Our target was a carrier domain-containing protein from the Terrabacteria group, possibly just one domain of it.

The target sequence: MYEEKIKKDLYKILCNVYSSSDKIKNISPDTDFKKEGMDSIMFVELIIEIENHFKIDFPYEKMTLKQAGSIKAICEIISSLKYCKETAND

The site was mostly helical, spanning the target's N-terminal stretch to K25, the region around H53, and K82 to K85. The binder was an antibody Fv, with its heavy and light chains each numbered sequentially.

The starting design: VH: QVQLQESGPGLVEPSGTLSLTCAVSGGSISSNYDWTWVRQTPGTGLEWIGEIFQFTPPTYNPSLKSRVTISVDKSKNQFSLKLSSVIAADTAAYYCARDDVKYFAIDYWGQGTLVTVSS VL: DIQMTQSPSSLSASVGDRVSITCRASQNIDNDFNWYQQKPGKAPKLLINAFAPSISGVPSRVSGSGSGTDFTLTISSLQSEDFATYYCQQDGAYPLTFGQGTKVEIK

Predicted starting complex, target first:
Amino acid sequence: MYEEKIKKDLYKILCNVYSSSDKIKNISPDTDFKKEGMDSIMFVELIIEIENHFKIDFPYEKMTLKQAGSIKAICEIISSLKYCKETAND
Amino acid sequence: QVQLQESGPGLVEPSGTLSLTCAVSGGSISSNYDWTWVRQTPGTGLEWIGEIFQFTPPTYNPSLKSRVTISVDKSKNQFSLKLSSVIAADTAAYYCARDDVKYFAIDYWGQGTLVTVSS
Amino acid sequence: DIQMTQSPSSLSASVGDRVSITCRASQNIDNDFNWYQQKPGKAPKLLINAFAPSISGVPSRVSGSGSGTDFTLTISSLQSEDFATYYCQQDGAYPLTFGQGTKVEIK
């Protein structure tokens, strides 16, 4: 399942961004990152790590904590980009 | 620096339970990595058994899901594999391994331990 | 499950030869793949990862290419230490799966 693997990878990325395994204990797929202490600097780091790991260009219009503020929201974005690409996969 | 070492019985009777432990040294089991079991046979090659990430339930290969349990013992800095109801096809070299967040690839492997299912 | 099919299953080559090993995924895995090298009696060793332009201890004569479903490992000038079995692996979907292996033998 692509979705389950993407979610697992996001948890690993979040551990790096939060620099604390204790903080991610309270994070489920629906958890709002902003309410778990994610600021704008951390969010930029998250997006950079996502782009590097998944080899995608994260959609600019969704690059906000409102649109991409949970694992579930990001997973849906990544799944669409990786497996429904509009441009050549290079 | 990080080193992984498998241990456990090398011989298991059919219908028994294969039980292995992986000791982690030079790093913490609670760190941001997947702790993984992989097995290898000449007939089936390399087969991913499953993995565990500290806060989430283990993820298992569906082919083994009903018979496999992966768990962590934080106090001993170890993780383990149990495979129940073993058959001859479970005879394999078993590796514990670490999946690195930076590369999202298995960067450290144990040396492997052969487990034979034989009466 | 995503099946990874390597070709060839084995090959014989001489030092200095250029060799190529292919791996085909049964479904699109984008760039979610790795190559491993395994020598007899040893655990596999990570050789190529999509996110690491170089892996420590891996010579520049070893390179990987491809994306989507077709992937190639190339050794431009085979050396004695390159005689081993090579495995591709996808990490885009559970369960993680490996190719059946390609044994590179001395001619």

Initially, the heavy loops lay against target K12 and its neighbors, while the light loops covered the target's N-terminus, K55 and K82. Each mutant was made from the template, meaning the best design so far, and compared with it. All structures were modeled, and every binding verdict was a prediction from them, never a measurement.

## Heavy F55L + light Y94M

We began with heavy F55L + light Y94M, and the predicted consequence for complex formation was a loss. Heavy F55 had rested against target S21, I24 and K25, whereas the smaller leucine made no lasting contact. Light M94 kept the tyrosine's packing on target E4, K5 and K8 and added a backbone hydrogen bond to M1. Either lost ring could have been responsible.

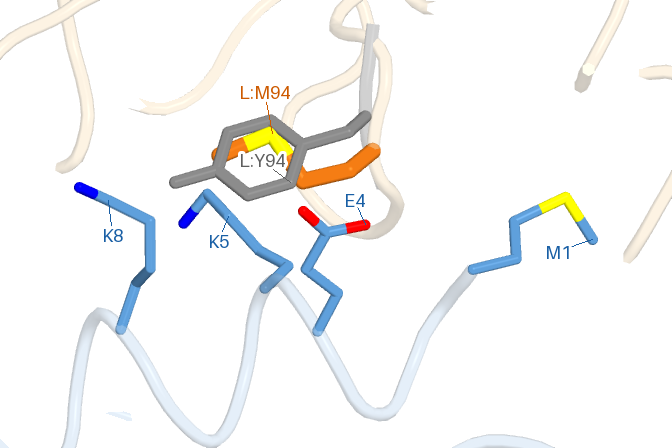
Light Y94M beside target M1, E4, K5 and K8, with the old side chain gray, the new one orange and target residues blue. Dashes in these pictures mark polar contacts in a single prediction; a bond that most other predictions lack is treated as absent in the text.

## Heavy D34V + D99E

Next came heavy D34V + D99E, predicted to bind more strongly than the template. In CDR-H1, valine gave up the aspartate's salt bridge to target K12 but still packed against it. Heavy E99 made no persistent contact, where aspartate had grazed K12. Elsewhere, heavy E51 formed a salt bridge with target K12, and light D91 with target K5. This reshuffled charge pairing may have helped, though neither mutation was isolated. The mutant became the template.

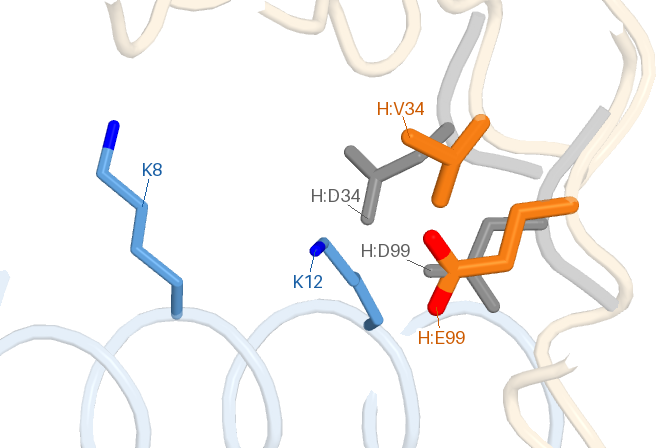
Heavy D34V + D99E with target K8 and K12.

## Light Y94L

Given light Y94L, the mutant was expected to fall far short of the template. The CDR-L3 tyrosine had packed on target E4, K5 and K8 and, in this template, hydrogen-bonded to K12. Leucine held only E4 and K5. A broad ring can lie along the hydrocarbon stems of charged side chains, and leucine probably covered them less well.

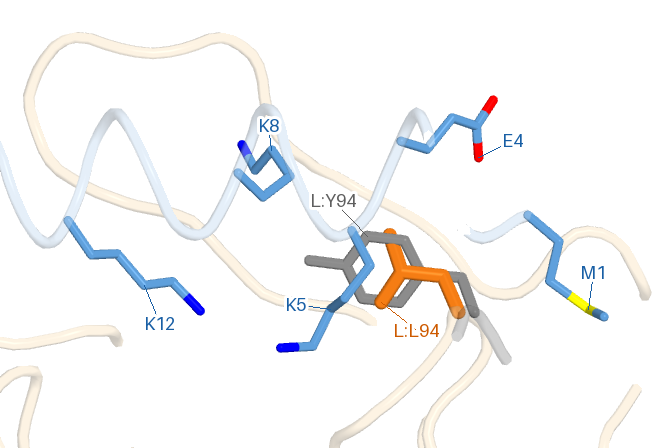
Light Y94L with target M1, E4, K5, K8 and K12.

## Light D30N + Y94F

For light D30N + Y94F, the modeled effect on binding was a loss. Light N30 still touched target K82 but lacked the charge for a salt bridge. Light F94 preserved the ring's packing but had no hydroxyl to offer target K12. Either missing polar interaction could explain the decline.

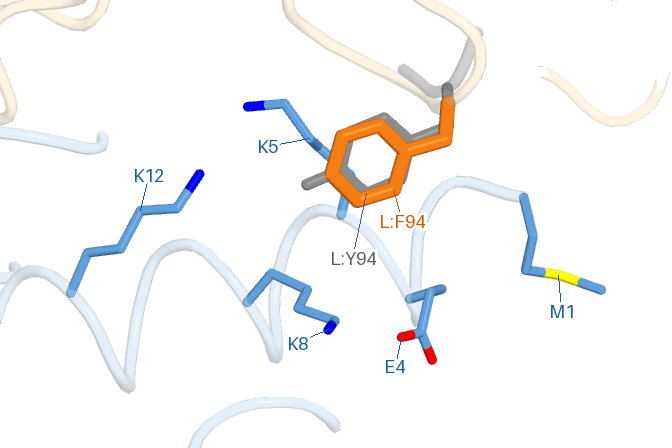
Light Y94F with target M1, E4, K5, K8 and K12.

## Heavy F53E + F104T + light N28K

Heavy F53E + F104T + light N28K was predicted to bind far more weakly than the template. Heavy F53 had covered target Y11, K12 and C15, and glutamate retained only K12. Heavy F104 had reached target D9, K12, I13 and H53, and threonine retained only H53. Light K28 kept the backbone hydrogen bond to target Y2. Lost aromatic packing seemed the likeliest cause, although the mutations were not separated.

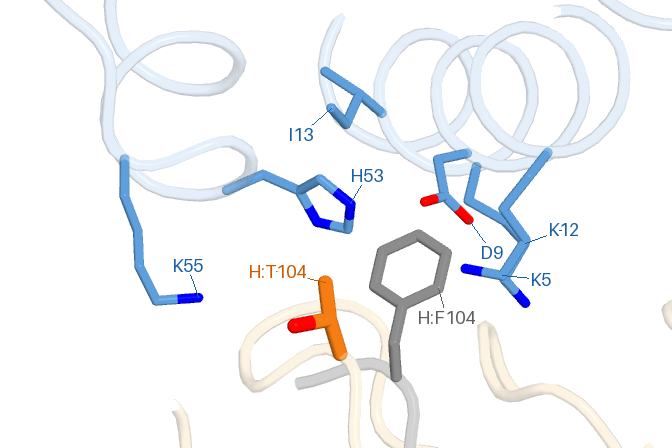
Heavy F104T with target K5, D9, K12, I13, H53 and K55.

## Heavy V101D + K102R + light F33L

With heavy V101D + K102R + light F33L, the mutant was expected to surpass the template. Heavy position 101 lost its packing on target K12 and N16, heavy 102 stopped brushing target H53, and light 33 had no stable contact before or after. Meanwhile, heavy F55 settled onto target C15, S21 and I24. The benefit may therefore have been indirect, perhaps through loop shape. These mutations were carried forward together.

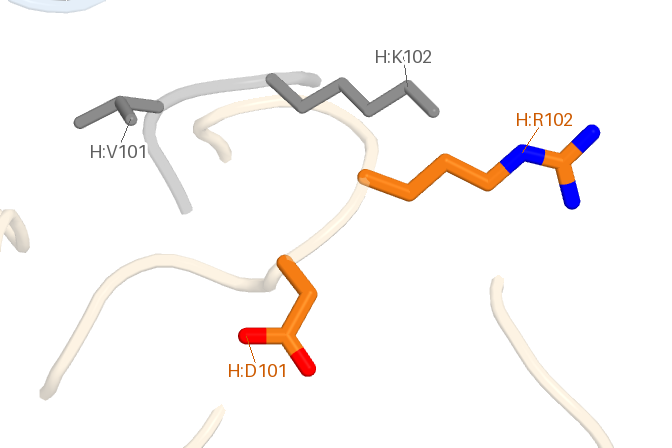
Heavy V101D + K102R, with the old binder laid onto the new pose and no target residue near enough to draw.

## Heavy Y103T

Heavy Y103T brought a predicted gain in complex formation. Tyrosine and threonine alike only skimmed target H53 from CDR-H3, so the contacts did not explain the improvement. This mutant became the template.

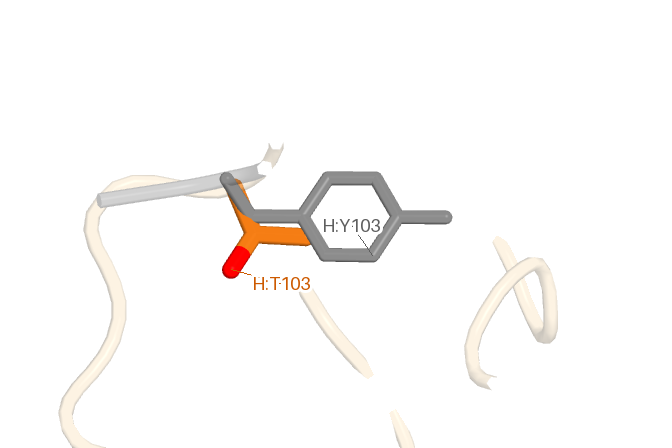
Heavy Y103T, with no target residue near enough to draw.

## Heavy E99D + light Q27R

Heavy E99D + light Q27R was modeled as binding about as strongly as the template. By now, heavy E99 formed salt bridges with target K8 and K12, while sitting near the like charge of D9. The shorter aspartate kept K12 and shed both the K8 bridge and that repulsion, possibly an even trade. Light R27 lost the glutamine's hydrogen bond to target Y2. The template stayed.

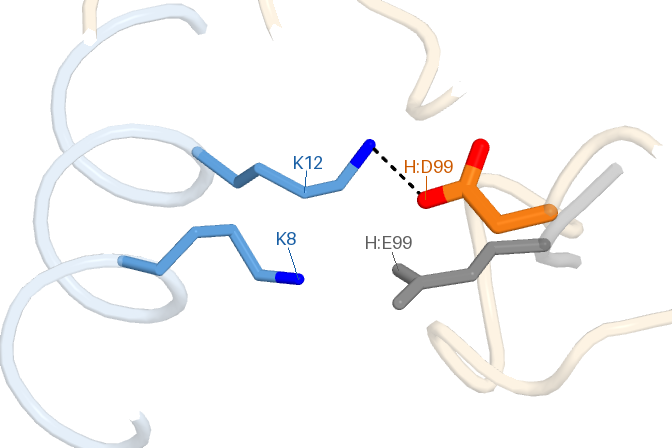
Heavy E99D with target K8 and K12.

## Light Y94K

Given light Y94K, predicted binding fell far below the template's. The tyrosine had packed on target E4 and K5, but the mutant could not be placed reliably, so its contacts were unknown. Plausibly, losing the ring and adding positive charge near target K5 and K8 both hurt.

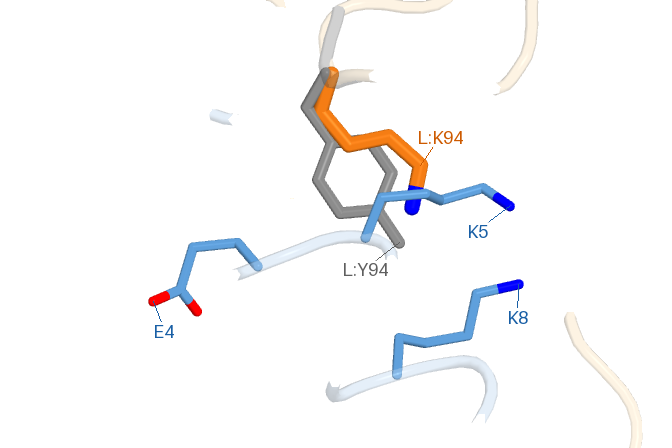
Light Y94K laid onto the earlier design's pose, with target E4, K5 and K8.

## Heavy F53L + T56D + light Y94M

For heavy F53L + T56D + light Y94M, the computed consequence was a large loss. Heavy F53 had packed on target K8, Y11 and K12, whereas leucine merely grazed E4 and Y11. Heavy D56 traded packing on target Y11 for a salt bridge to K7, and light M94 lay on target M1 and E4 instead of E4 and K5. The whole binder had shifted, suggesting that the replaced residues had helped hold its orientation.

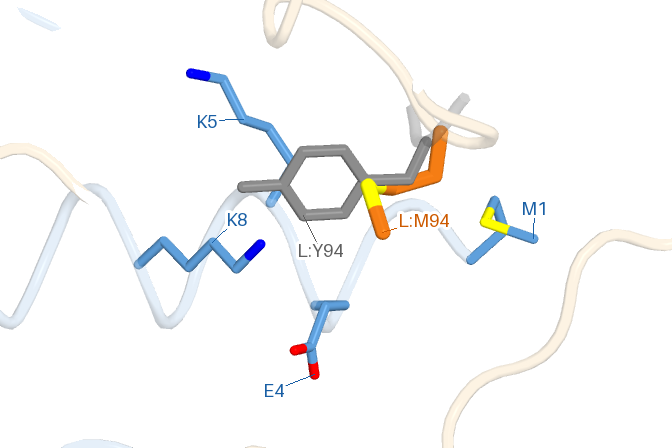
Light Y94M with target M1, E4, K5 and K8.

## Light D91E + A93W + Y94N

Light D91E + A93W + Y94N was predicted to bind much more weakly than the template. In CDR-L3, light D91 had made a backbone hydrogen bond to target K5, light A93 had nestled against target M1 and Y2, and light Y94 against target E4 and K5. No trustworthy arrangement emerged for the mutant. Crowding by tryptophan or loss of the tyrosine might have been responsible.

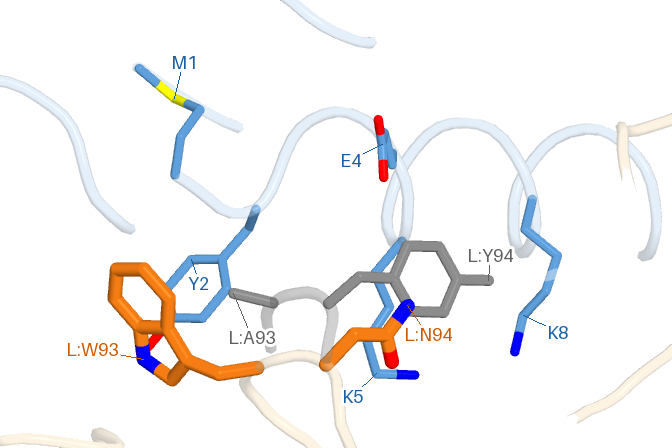
Light A93W + Y94N with target M1, Y2, E4, K5 and K8.

## Heavy D101T + light D30G

With heavy D101T + light D30G, the mutant was expected to trail the template by a wide margin. Heavy T101 gained packing on target K12 and hydrogen bonds to N16, where aspartate had hardly touched. Light G30, however, surrendered salt bridges to target K82 and K85 and only brushed Y83. Losing that acid probably outweighed the new contacts, consistent with the earlier mutant carrying light D30N.

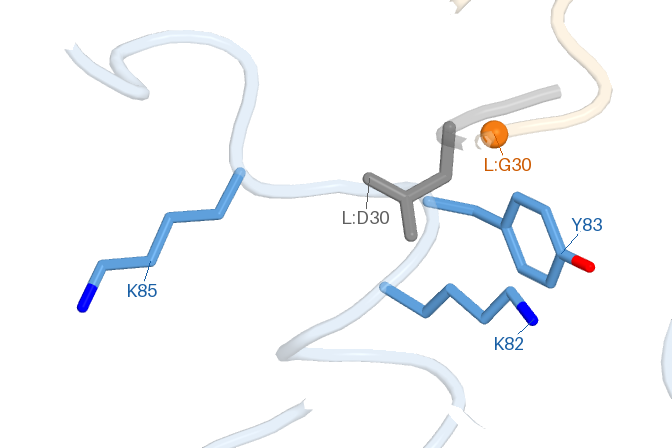
Light D30G with target K82, Y83 and K85.

## Light G92N

The predicted result of light G92N was a large loss in complex formation. Glycine had lain lightly against target M1, Y2, K5 and Y83, and asparagine grazed only Y2 and K5. Elsewhere, light I2 left target Y2, and heavy E99 lost its bridge to target K8. Perhaps CDR-L3 needed glycine's small size or backbone freedom here.

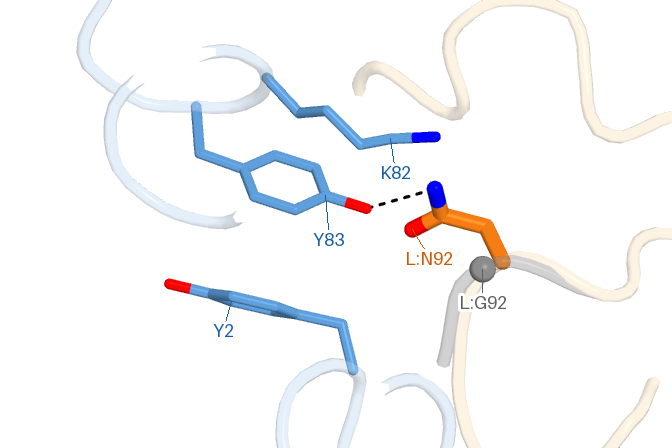
Light G92N with target Y2, K82 and Y83.

## Light D32Y

Light D32Y was computed to bind far more weakly than the template. The CDR-L1 aspartate had formed a salt bridge with target K82 and a hydrogen bond with Y83. Tyrosine replaced these with packing on target F54 and K82. This spot apparently preferred a compact acid to a larger contact surface.

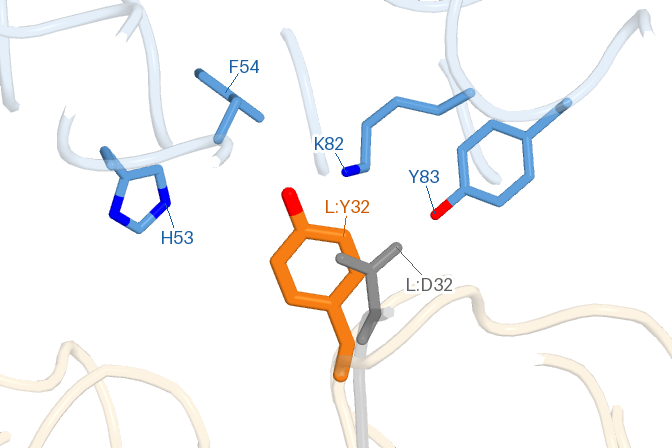
Light D32Y with target H53, F54, K82 and Y83.

## Heavy F55Y + E99D

Given heavy F55Y + E99D, the mutant was expected to roughly equal the template. Heavy Y55 kept target C15, I24 and K25 but released Y11 and S21. Heavy D99 again kept only the bridge to target K12. Preserving the ring and the charge seemed sufficient, and the template stayed.

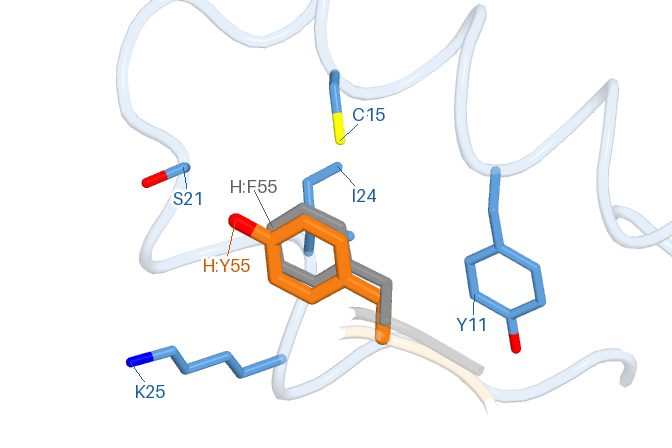
Heavy F55Y with target Y11, C15, S21, I24 and K25.

## The resulting design

The best design was the one reached with heavy Y103T, carrying heavy D34V + D99E + V101D + K102R + Y103T + light F33L. It was predicted to bind far better than the start, with a confidently modeled interface.

Its sequence: VH: QVQLQESGPGLVEPSGTLSLTCAVSGGSISSNYVWTWVRQTPGTGLEWIGEIFQFTPPTYNPSLKSRVTISVDKSKNQFSLKLSSVIAADTAAYYCAREDDRTFAIDYWGQGTLVTVSS VL: DIQMTQSPSSLSASVGDRVSITCRASQNIDNDLNWYQQKPGKAPKLLINAFAPSISGVPSRVSGSGSGTDFTLTISSLQSEDFATYYCQQDGAYPLTFGQGTKVEIK

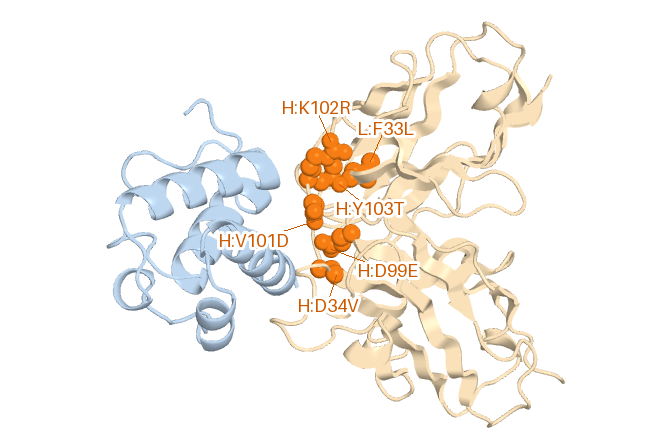
The final complex, with the target pale blue, the binder pale orange and side chains differing from the start as orange spheres.

So what did this target want? The predictions favored acids facing its lysines: light D30 and D32 at target K82, with the former also reaching K85, and heavy E51 and E99 at target K8 and K12. Aspartate appeared acceptable at heavy 99.

They also favored aromatic rings against the helices: light Y94 on target E4 and K5, heavy F53 around target Y11, heavy F104 between target I13 and H53, and phenylalanine or tyrosine at heavy 55 near target I24. The heavy-chain evidence was less direct, coming from combined mutations. Small side chains were preferred at light 92, where glycine did best, and at heavy 103, where threonine beat tyrosine.

The predictions argued against removing the CDR-L1 acids, trading those interface rings for aliphatic or polar side chains, and adding bulk to CDR-L3 beside the target's N-terminus.